Mutating a minibinder against a Haemonchus excretory/secretory protein

The target was the 15 kDa excretory/secretory protein from Haemonchus.

Target sequence: MFPLLPILALLLPISSAEELETPLDDKETFETLNSMYTNDLVWSDEWAKKALDWLKSSDYRQSVEADLIVGGRSLIVNANGKPVWQKIVDVLELQFDEAEAELESLPAGTLYGCNGYMSTRETKDDYVSAVCLYKKL

Starting binder sequence: MRIRIKFKNEEEAKRFYEKYKDELKSLAIDVEVVGDEFYMEFKGSSDESVIEYIKELLKELGYDDSEVIAFYRF

Modelled complex:
């Protein structure tokens, strides 16, 4: 039964759920999250756009010239009623904890931007992705 | 892959842990309860079949409204 799951991934064509994507561009939440680790970063709308491109394009992920990348993807079961800012924090919390030393070492004036998106399945489950890209001057 | 289940309270989290801990420890690197939260850690990547299994266990105890978060790497 279980050995057929990779083949029976036809039952879970996750890529098709991405057609219902909702942008998660809550700048204040991203800024607050980053401020918990360092205070001297400079938000860049350009880097926020690059973050969205990074999430949506595997080719772009291979080519982007960021000095640090902190991103995560989560499936959140029973996500009804949870606000967007909490979904962003939930997705990135573990990734930011893992990157704490790198975040704290970023030079003052480092540019950064973040973005996210989610898709909601009929069963009240959210696939949430978010990333922050950092570029030293 | 890491999984977090948030229960309504500590009693539910402990009840879930005590009932299923031996079975879940055979599947996972680490299994832990902290307050009203239950955590599992798996080696490498896992697929959604683990999530569906967790949903079934939650349903057996009447905890199927619990929040489950699965964390994946990019």
């Amino acid at each position: 039964m279980f050995p057929l799951l990779p083949i029976l991934a036809l039952l879970l064509p996750i890529s098709s759920a991405e057609e219902l994507e909702t942008p998660l561009d809550d700048k204040e939440t991203f800024e607050t999250l980053n401020s918990m680790y360092t205070n001297d970063l400079v938000w860049s709308d350009e880097w926020a756009k690059k973050a969205l491109d990074w999430l949506k394009s595997s080719d772009y992920r291979q080519s982007v010239e960021a000095d640090l990348i902190v991103g995560g993807r989560s499936l959140i079961v029973n996500a009804n009623g949870k606000p967007v800012w909490q979904k962003i924090v939930d997705v990135l919390e573990l990734q930011f904890d893992e990157a704490e030393a790198e975040l704290e070492s970023l030079p003052a004036g480092t540019l950064y931007g973040c973005n996210g998106y989610m898709s909601t399945r009929e069963t009240k489950d959210d696939y949430v992705s978010a990333v922050c890209l950092y570029k030293k001057l | 892959m890491r999984i977090r289940i948030k229960f309504k309270n500590e009693e539910e989290a402990k009840r879930f842990y005590e009932k299923y801990k031996d079975e879940l420890k055979s599947l996972a690197i680490d299994v832990e309860v902290v307050g009203d939260e239950f955590y599992m850690e798996f080696k490498g990547s896992s697929d959604e079949s683990v999530i569906e299994y967790i949903k079934e266990l939650l349903k057996e105890l009447g905890y199927d409204d619990s929040e489950v978060i699965a964390f994946y790497r990019f």

Every structure and every effect on binding described here came from computation, not from experiment.

The first trial made two mutations in the binder's loops, Asp65→Val and Phe74→Tyr. With both in place, the binder was predicted to grip the target more loosely than the reference, meaning the best design so far, which here was the starting one. Tyr74 stayed against the target's Trp54 and Leu55, reached Arg61 and hydrogen-bonded to Ser129, while Val65 gave up a faint contact with the target's Asn78. The binder also shifted, and its Asp64 and Ser66 lost their hydrogen bonds to Asn78. This trial could not separate the two mutations.

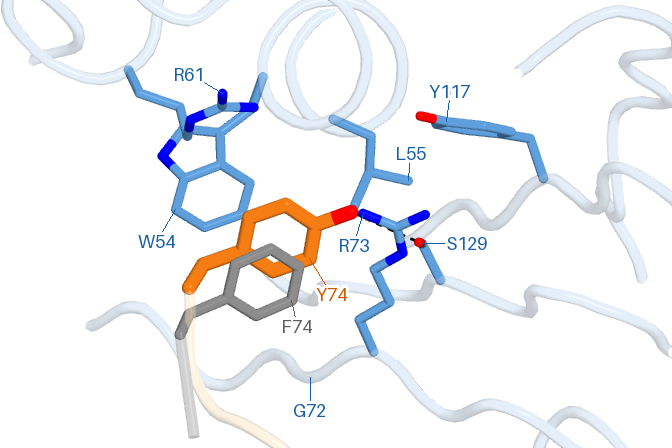
Phe74→Tyr, with the old side chain in gray, the new one in orange and target residues, including Trp54, Leu55, Arg61 and Ser129, in blue. Throughout, dashed lines are the polar contacts of just the one model drawn; the text counts only contacts that most of the models share.

Arg4→His together with Asp64→Glu weakened predicted binding sharply. Arg4, on the binder's first strand, had formed a salt bridge with the target's Asp90, and Asp64 had a backbone hydrogen bond with Asn78. The variant could not be placed reliably on the target. A shorter, mostly neutral histidine might have lost that bridge, but either mutation could have been responsible.

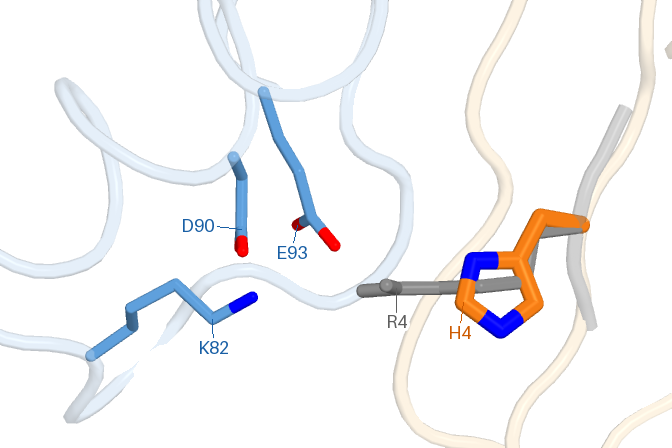
Arg4→His, overlaid on the earlier pose, with the target's Lys82, Asp90 and Glu93.

Next came Asp47→Trp, and against the reference this variant was expected to bind far more weakly. Asp47, in the binder's second helix, had no lasting contact with the target, and the variant found no dependable binding position, so the contacts offered no explanation.

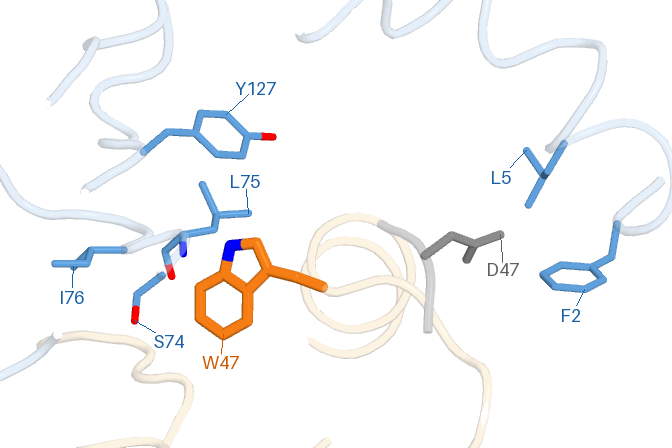
Asp47→Trp, overlaid on the earlier pose, with the target's Phe2, Leu5, Leu75 and Tyr127.

Once Lys55→Ala was made in the same helix, the modelled grip was looser than the reference's. Lysine had done two jobs, resting against the target's Val77 and pairing its positive tip with Asp125. Alanine only grazed Val77 and had no charge to offer, which probably accounted for the loss.

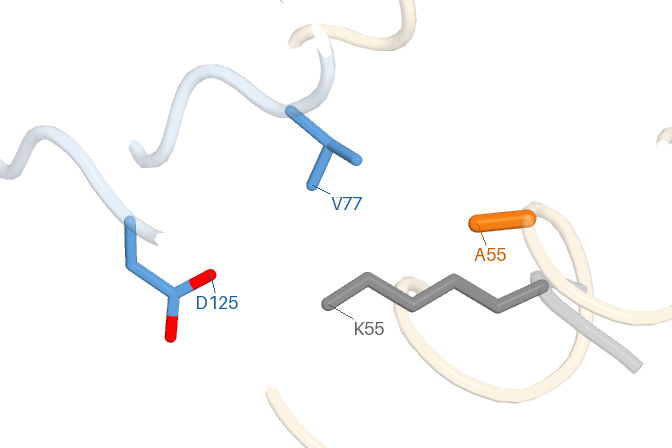
Lys55→Ala with the target's Val77 and Asp125.

Val68→Arg greatly weakened computed binding. Val68 sat in the binder's fourth strand, which paired backbone to backbone with a target strand, and it both hydrogen-bonded to and packed against the target's Val77. No trustworthy pose emerged with arginine. A compact, strand-favoring valine seemed to suit this greasy spot better than a long, charged side chain.

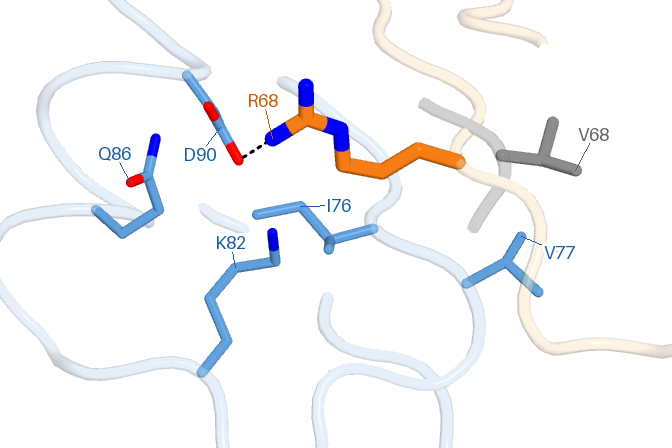
Val68→Arg with the target's Ile76, Val77, Lys82 and Asp90.

The following trial combined Glu48→Asp, in the second helix, with Ser66→Ala, in the loop before the fourth strand. Compared with the reference, the variant was predicted to bind tighter. Asp48 merely brushed the target's Tyr127, where glutamate had made a hydrogen bond, and the loop's bonds to Asn78 disappeared. The binder's Arg4 did move clear of the like-charged Lys82 on the target, but the contacts did not really explain the gain. Both mutations were carried into the new reference.

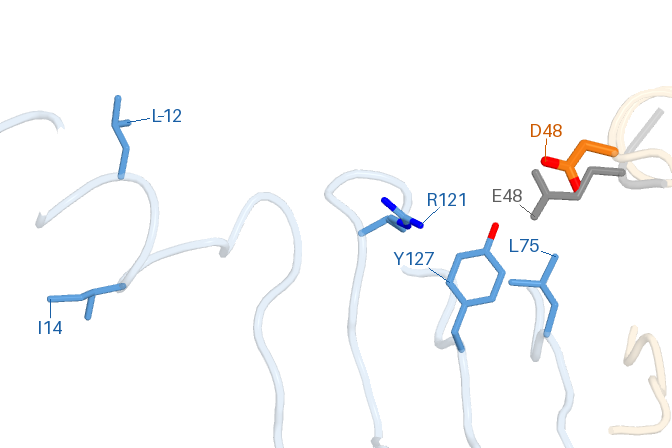
Glu48→Asp with the target's Leu75, Arg121 and Tyr127.

With Glu67→Phe and Phe74→Val, the binder was expected to hold on much more loosely than the reference. Glu67, in the fourth strand, had bridged to the target's Lys82 while sitting near the like-charged Asp90. Phe74 had covered the target's Trp54, Leu55 and Gly71 to Arg73. The variant's placement was uncertain, and either the missing salt bridge or the missing ring could have been the cause.

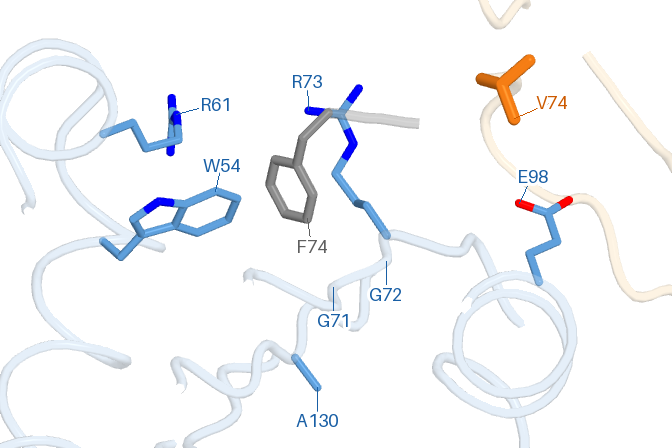
Phe74→Val, overlaid on the earlier pose, with the target's Trp54, Gly71, Gly72 and Arg73.

Ile51→Arg, in the second helix, weakened predicted binding by a wide margin. Arginine still packed on the target's Leu75, as isoleucine had, and the binder's loop even regained its bonds to Asn78. The likely trouble was the kind of contact, since a flexible, charged side chain makes a poor partner for leucine.

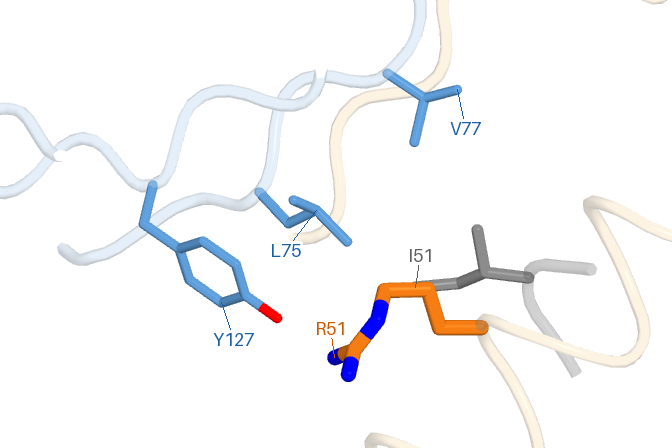
Ile51→Arg with the target's Leu75, Val77 and Tyr127.

For Glu67→Gln, the comparison with the reference predicted weaker binding. Glutamine removed the like-charge pairing with the target's Asp90, packed on Ile76 and hydrogen-bonded to Lys82 and the backbone of Asn78. Those neutral contacts apparently did not repay the lost salt bridge with Lys82.

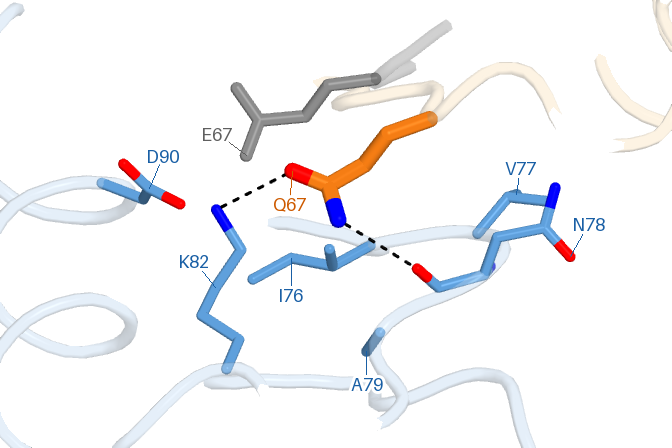
Glu67→Gln with the target's Ile76, Asn78, Lys82 and Asp90.

When Phe74→Tyr was made alone, the modelled grip was about as tight as the reference's, and the reference was kept. The ring stayed on the target's Trp54 and Leu55, and again touched Arg61 and hydrogen-bonded to Ser129, to no net benefit. This pointed to Asp65→Val as the likelier problem in the first trial, although the reference had changed in between.

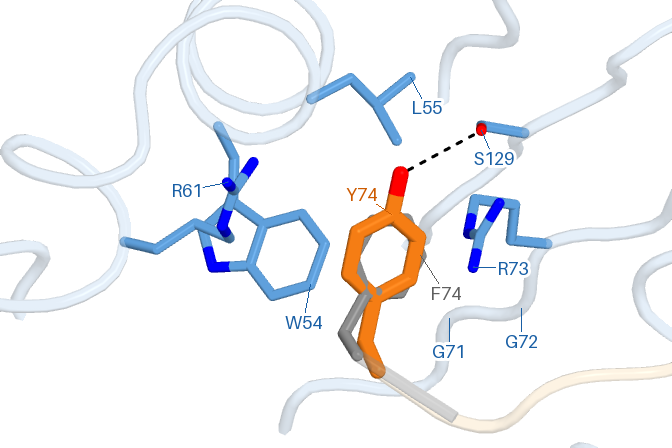
Phe74→Tyr with the target's Trp54, Leu55, Arg61 and Ser129.

Val68→Tyr severely weakened computed binding. Valine had fitted against the target's Val77, whereas the tyrosine variant had no reliable pose. An aromatic ring and an arginine had now both fared badly here, suggesting that the site left little room for a large side chain.

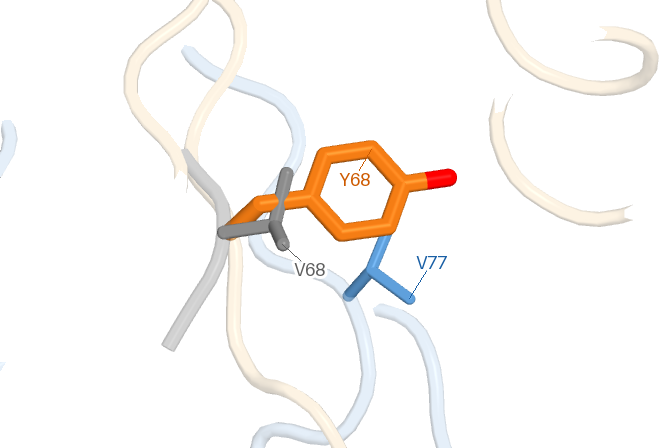
Val68→Tyr with the target's Val77.

Ala70→Gly and Phe71→Ile, both in the fourth strand, gave a variant predicted to bind far more weakly than the reference. Ala70 had made backbone hydrogen bonds with the target's Ser74 and Leu75, and Phe71 had leaned on Leu94. The variant did not settle convincingly on the target. Flexible glycine may have loosened the strand, or isoleucine may have been a poor substitute for the ring.

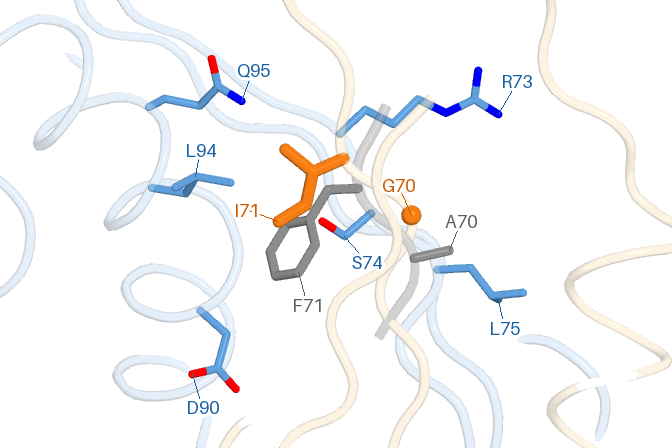
Phe71→Ile and Ala70→Gly with the target's Ser74, Leu75 and Leu94.

Once Ile51→Gln and Val68→Tyr were combined, the expected grip was far looser than the reference's. Tyr68 did keep the backbone bond and packing with the target's Val77, but the binder's Lys55 lost both Val77 and Asp125, and Gln51 hardly reached Leu75. The tyrosine may have crowded the helix away. Since it had been so costly alone, the glutamine's share remained unclear.

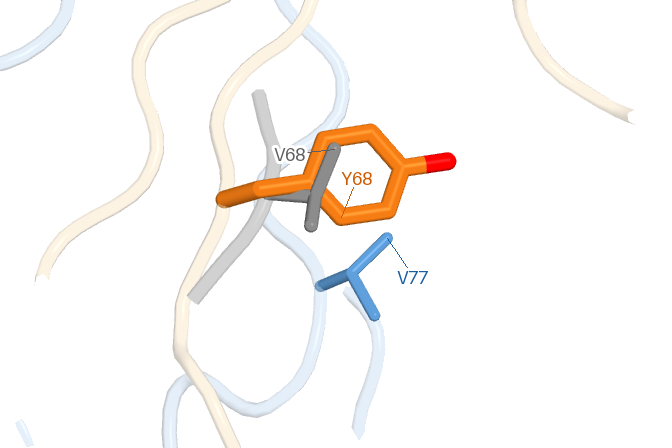
Val68→Tyr, with the old binder overlaid on the new pose, and the target's Val77.

Arg4→Tyr with Ala70→Leu weakened predicted binding substantially. In the current reference Arg4 bridged to the target's Glu93, and tyrosine traded that for packing on Leu94. Leu70 kept alanine's backbone bonds and added packing on the target's Leu75. The lost charge pair or the extra bulk may have outweighed these new hydrophobic contacts.

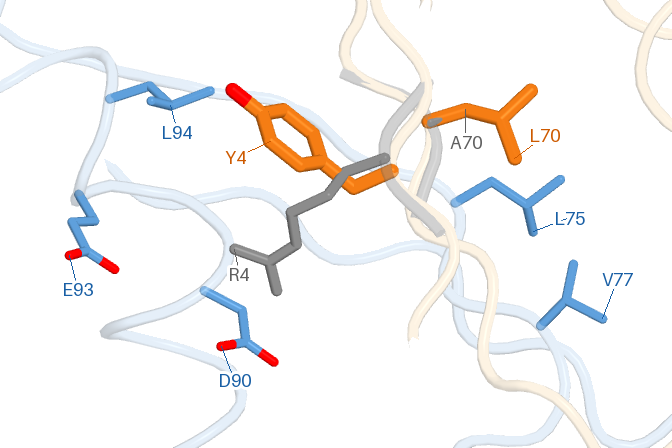
Ala70→Leu and Arg4→Tyr with the target's Leu75, Glu93 and Leu94.

The variant with Ile69→Met and Tyr72→Phe was computed to bind about the same as the reference, which stayed in place. Met69, in the fourth strand, extended isoleucine's contacts with the target's Ile76 and Asp90 to Ser74 and Val91. Just past that strand, Phe72 kept tyrosine's backbone bond to the target's Arg73 and its packing on Arg73, Ser74 and Leu75. Unless the two effects cancelled, neither the longer reach nor the missing hydroxyl mattered much.

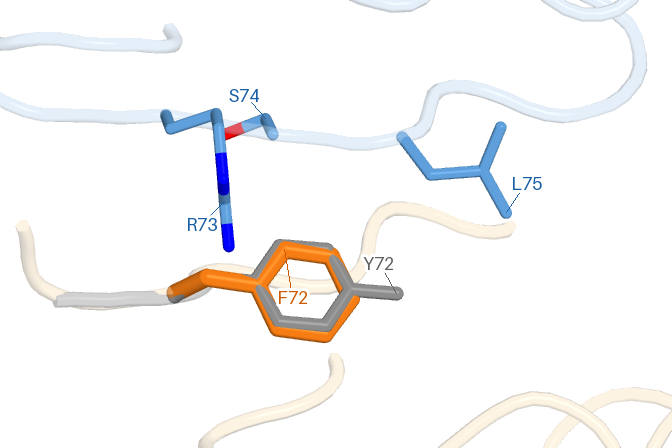
Tyr72→Phe with the target's Arg73, Ser74 and Leu75.

With Val34→Arg and Glu67→Tyr, the binder was predicted to grip more tightly than the reference. Position 34, in the second strand, had no persistent target contact either way. Tyr67 gave up the salt bridge with the target's Lys82 but packed on Ile76, Ala79, Lys82 and Asp90, and turned the repulsion from Asp90 into a hydrogen bond. That broad contact plausibly supplied what glutamine had lacked, though tyrosine was never tried alone. The binder's Arg2 also gained contacts with the target's Leu94 and Glu98. Both mutations joined the reference.

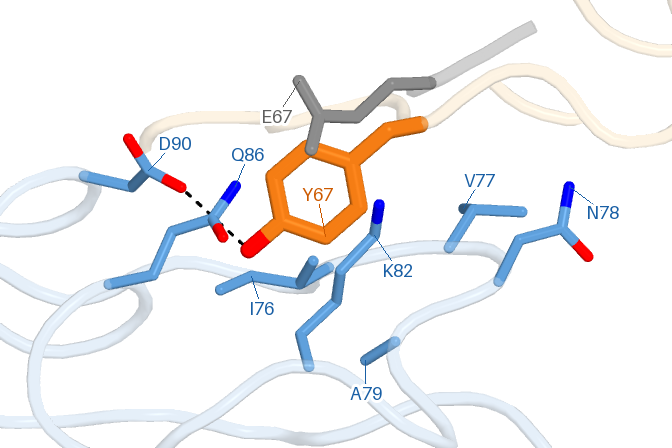
Glu67→Tyr with the target's Ile76, Ala79, Lys82 and Asp90.

Tyr72→Leu improved modelled binding and was carried forward. Leucine kept the backbone bond to the target's Arg73 and packed on the same Arg73, Ser74, Leu75 and Tyr127 as tyrosine had, so the contacts alone did not explain the gain. A smaller aliphatic side chain may simply have fitted better than a ring.

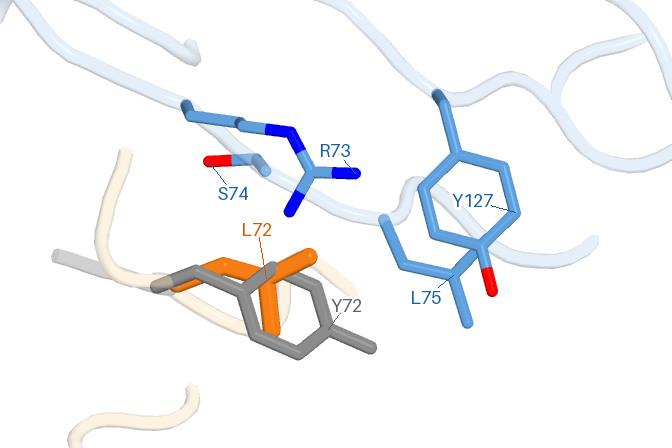
Tyr72→Leu with the target's Arg73, Ser74, Leu75 and Tyr127.

Leu57→Phe with Ile69→Val was expected to bind more weakly than the reference. Position 57, in the second helix, made no lasting target contact with either side chain. Val69 kept isoleucine's contact with the target's Asp90 and also touched Ile76. The contacts gave no clear reason for the loss, which could have come from either mutation.

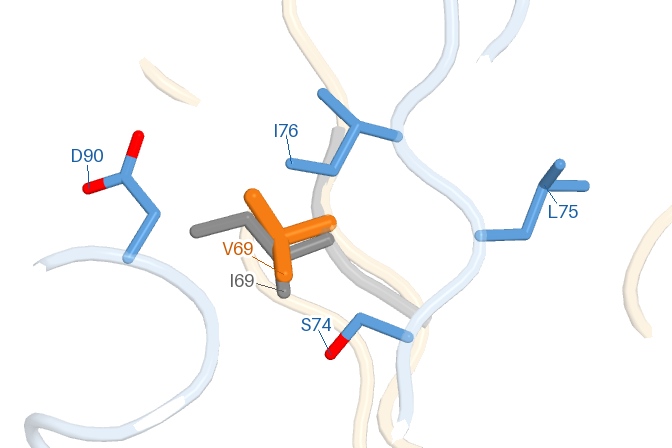
Ile69→Val, with the old binder overlaid on the new pose, and the target's Ile76 and Asp90.

The best design overall carried Val34→Arg, Glu48→Asp, Ser66→Ala, Glu67→Tyr and Tyr72→Leu. It was predicted to bind far better than the starting design, with a confidently modelled interface.

Final binder sequence: MRIRIKFKNEEEAKRFYEKYKDELKSLAIDVEVRGDEFYMEFKGSSDDSVIEYIKELLKELGYDDAYVIAFLRF

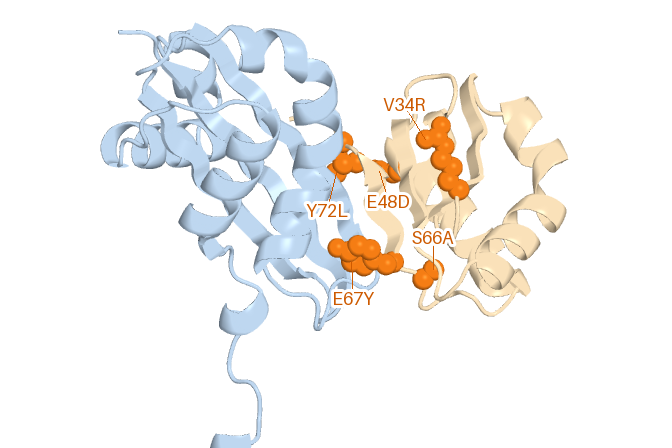
The final complex, with the target in pale blue, the binder in pale orange and the side chains that differ from the start as orange spheres.

The predictions favored a binder that pairs with the target's Arg73 to Val77 strand through the backbones of binder positions 68, 70 and 72. They favored a compact valine at 68 and leucine over tyrosine at 72, with alanine retained at 70. At either end of this stretch, the preferred designs had a ring: tyrosine at 67, reaching the target's Lys82 and Asp90, and phenylalanine at 74 against Trp54 and Leu55, where tyrosine did about as well. The binder's Phe71 stayed on the target's Leu94.

From the second helix, the models favored hydrophobic Ile51 on the target's Leu75 and a long, positive Lys55 spanning Val77 and Asp125. In the final model, the binder's Arg2, Arg4 and Lys6 also paired with the target's Glu98, Glu93 and Asp90, respectively. The predictions argued against large side chains at binder position 68, arginine at 51, tryptophan at 47, alanine at 55 and glutamine at 67, and both variants that replaced Arg4 fared badly, though each carried a second mutation.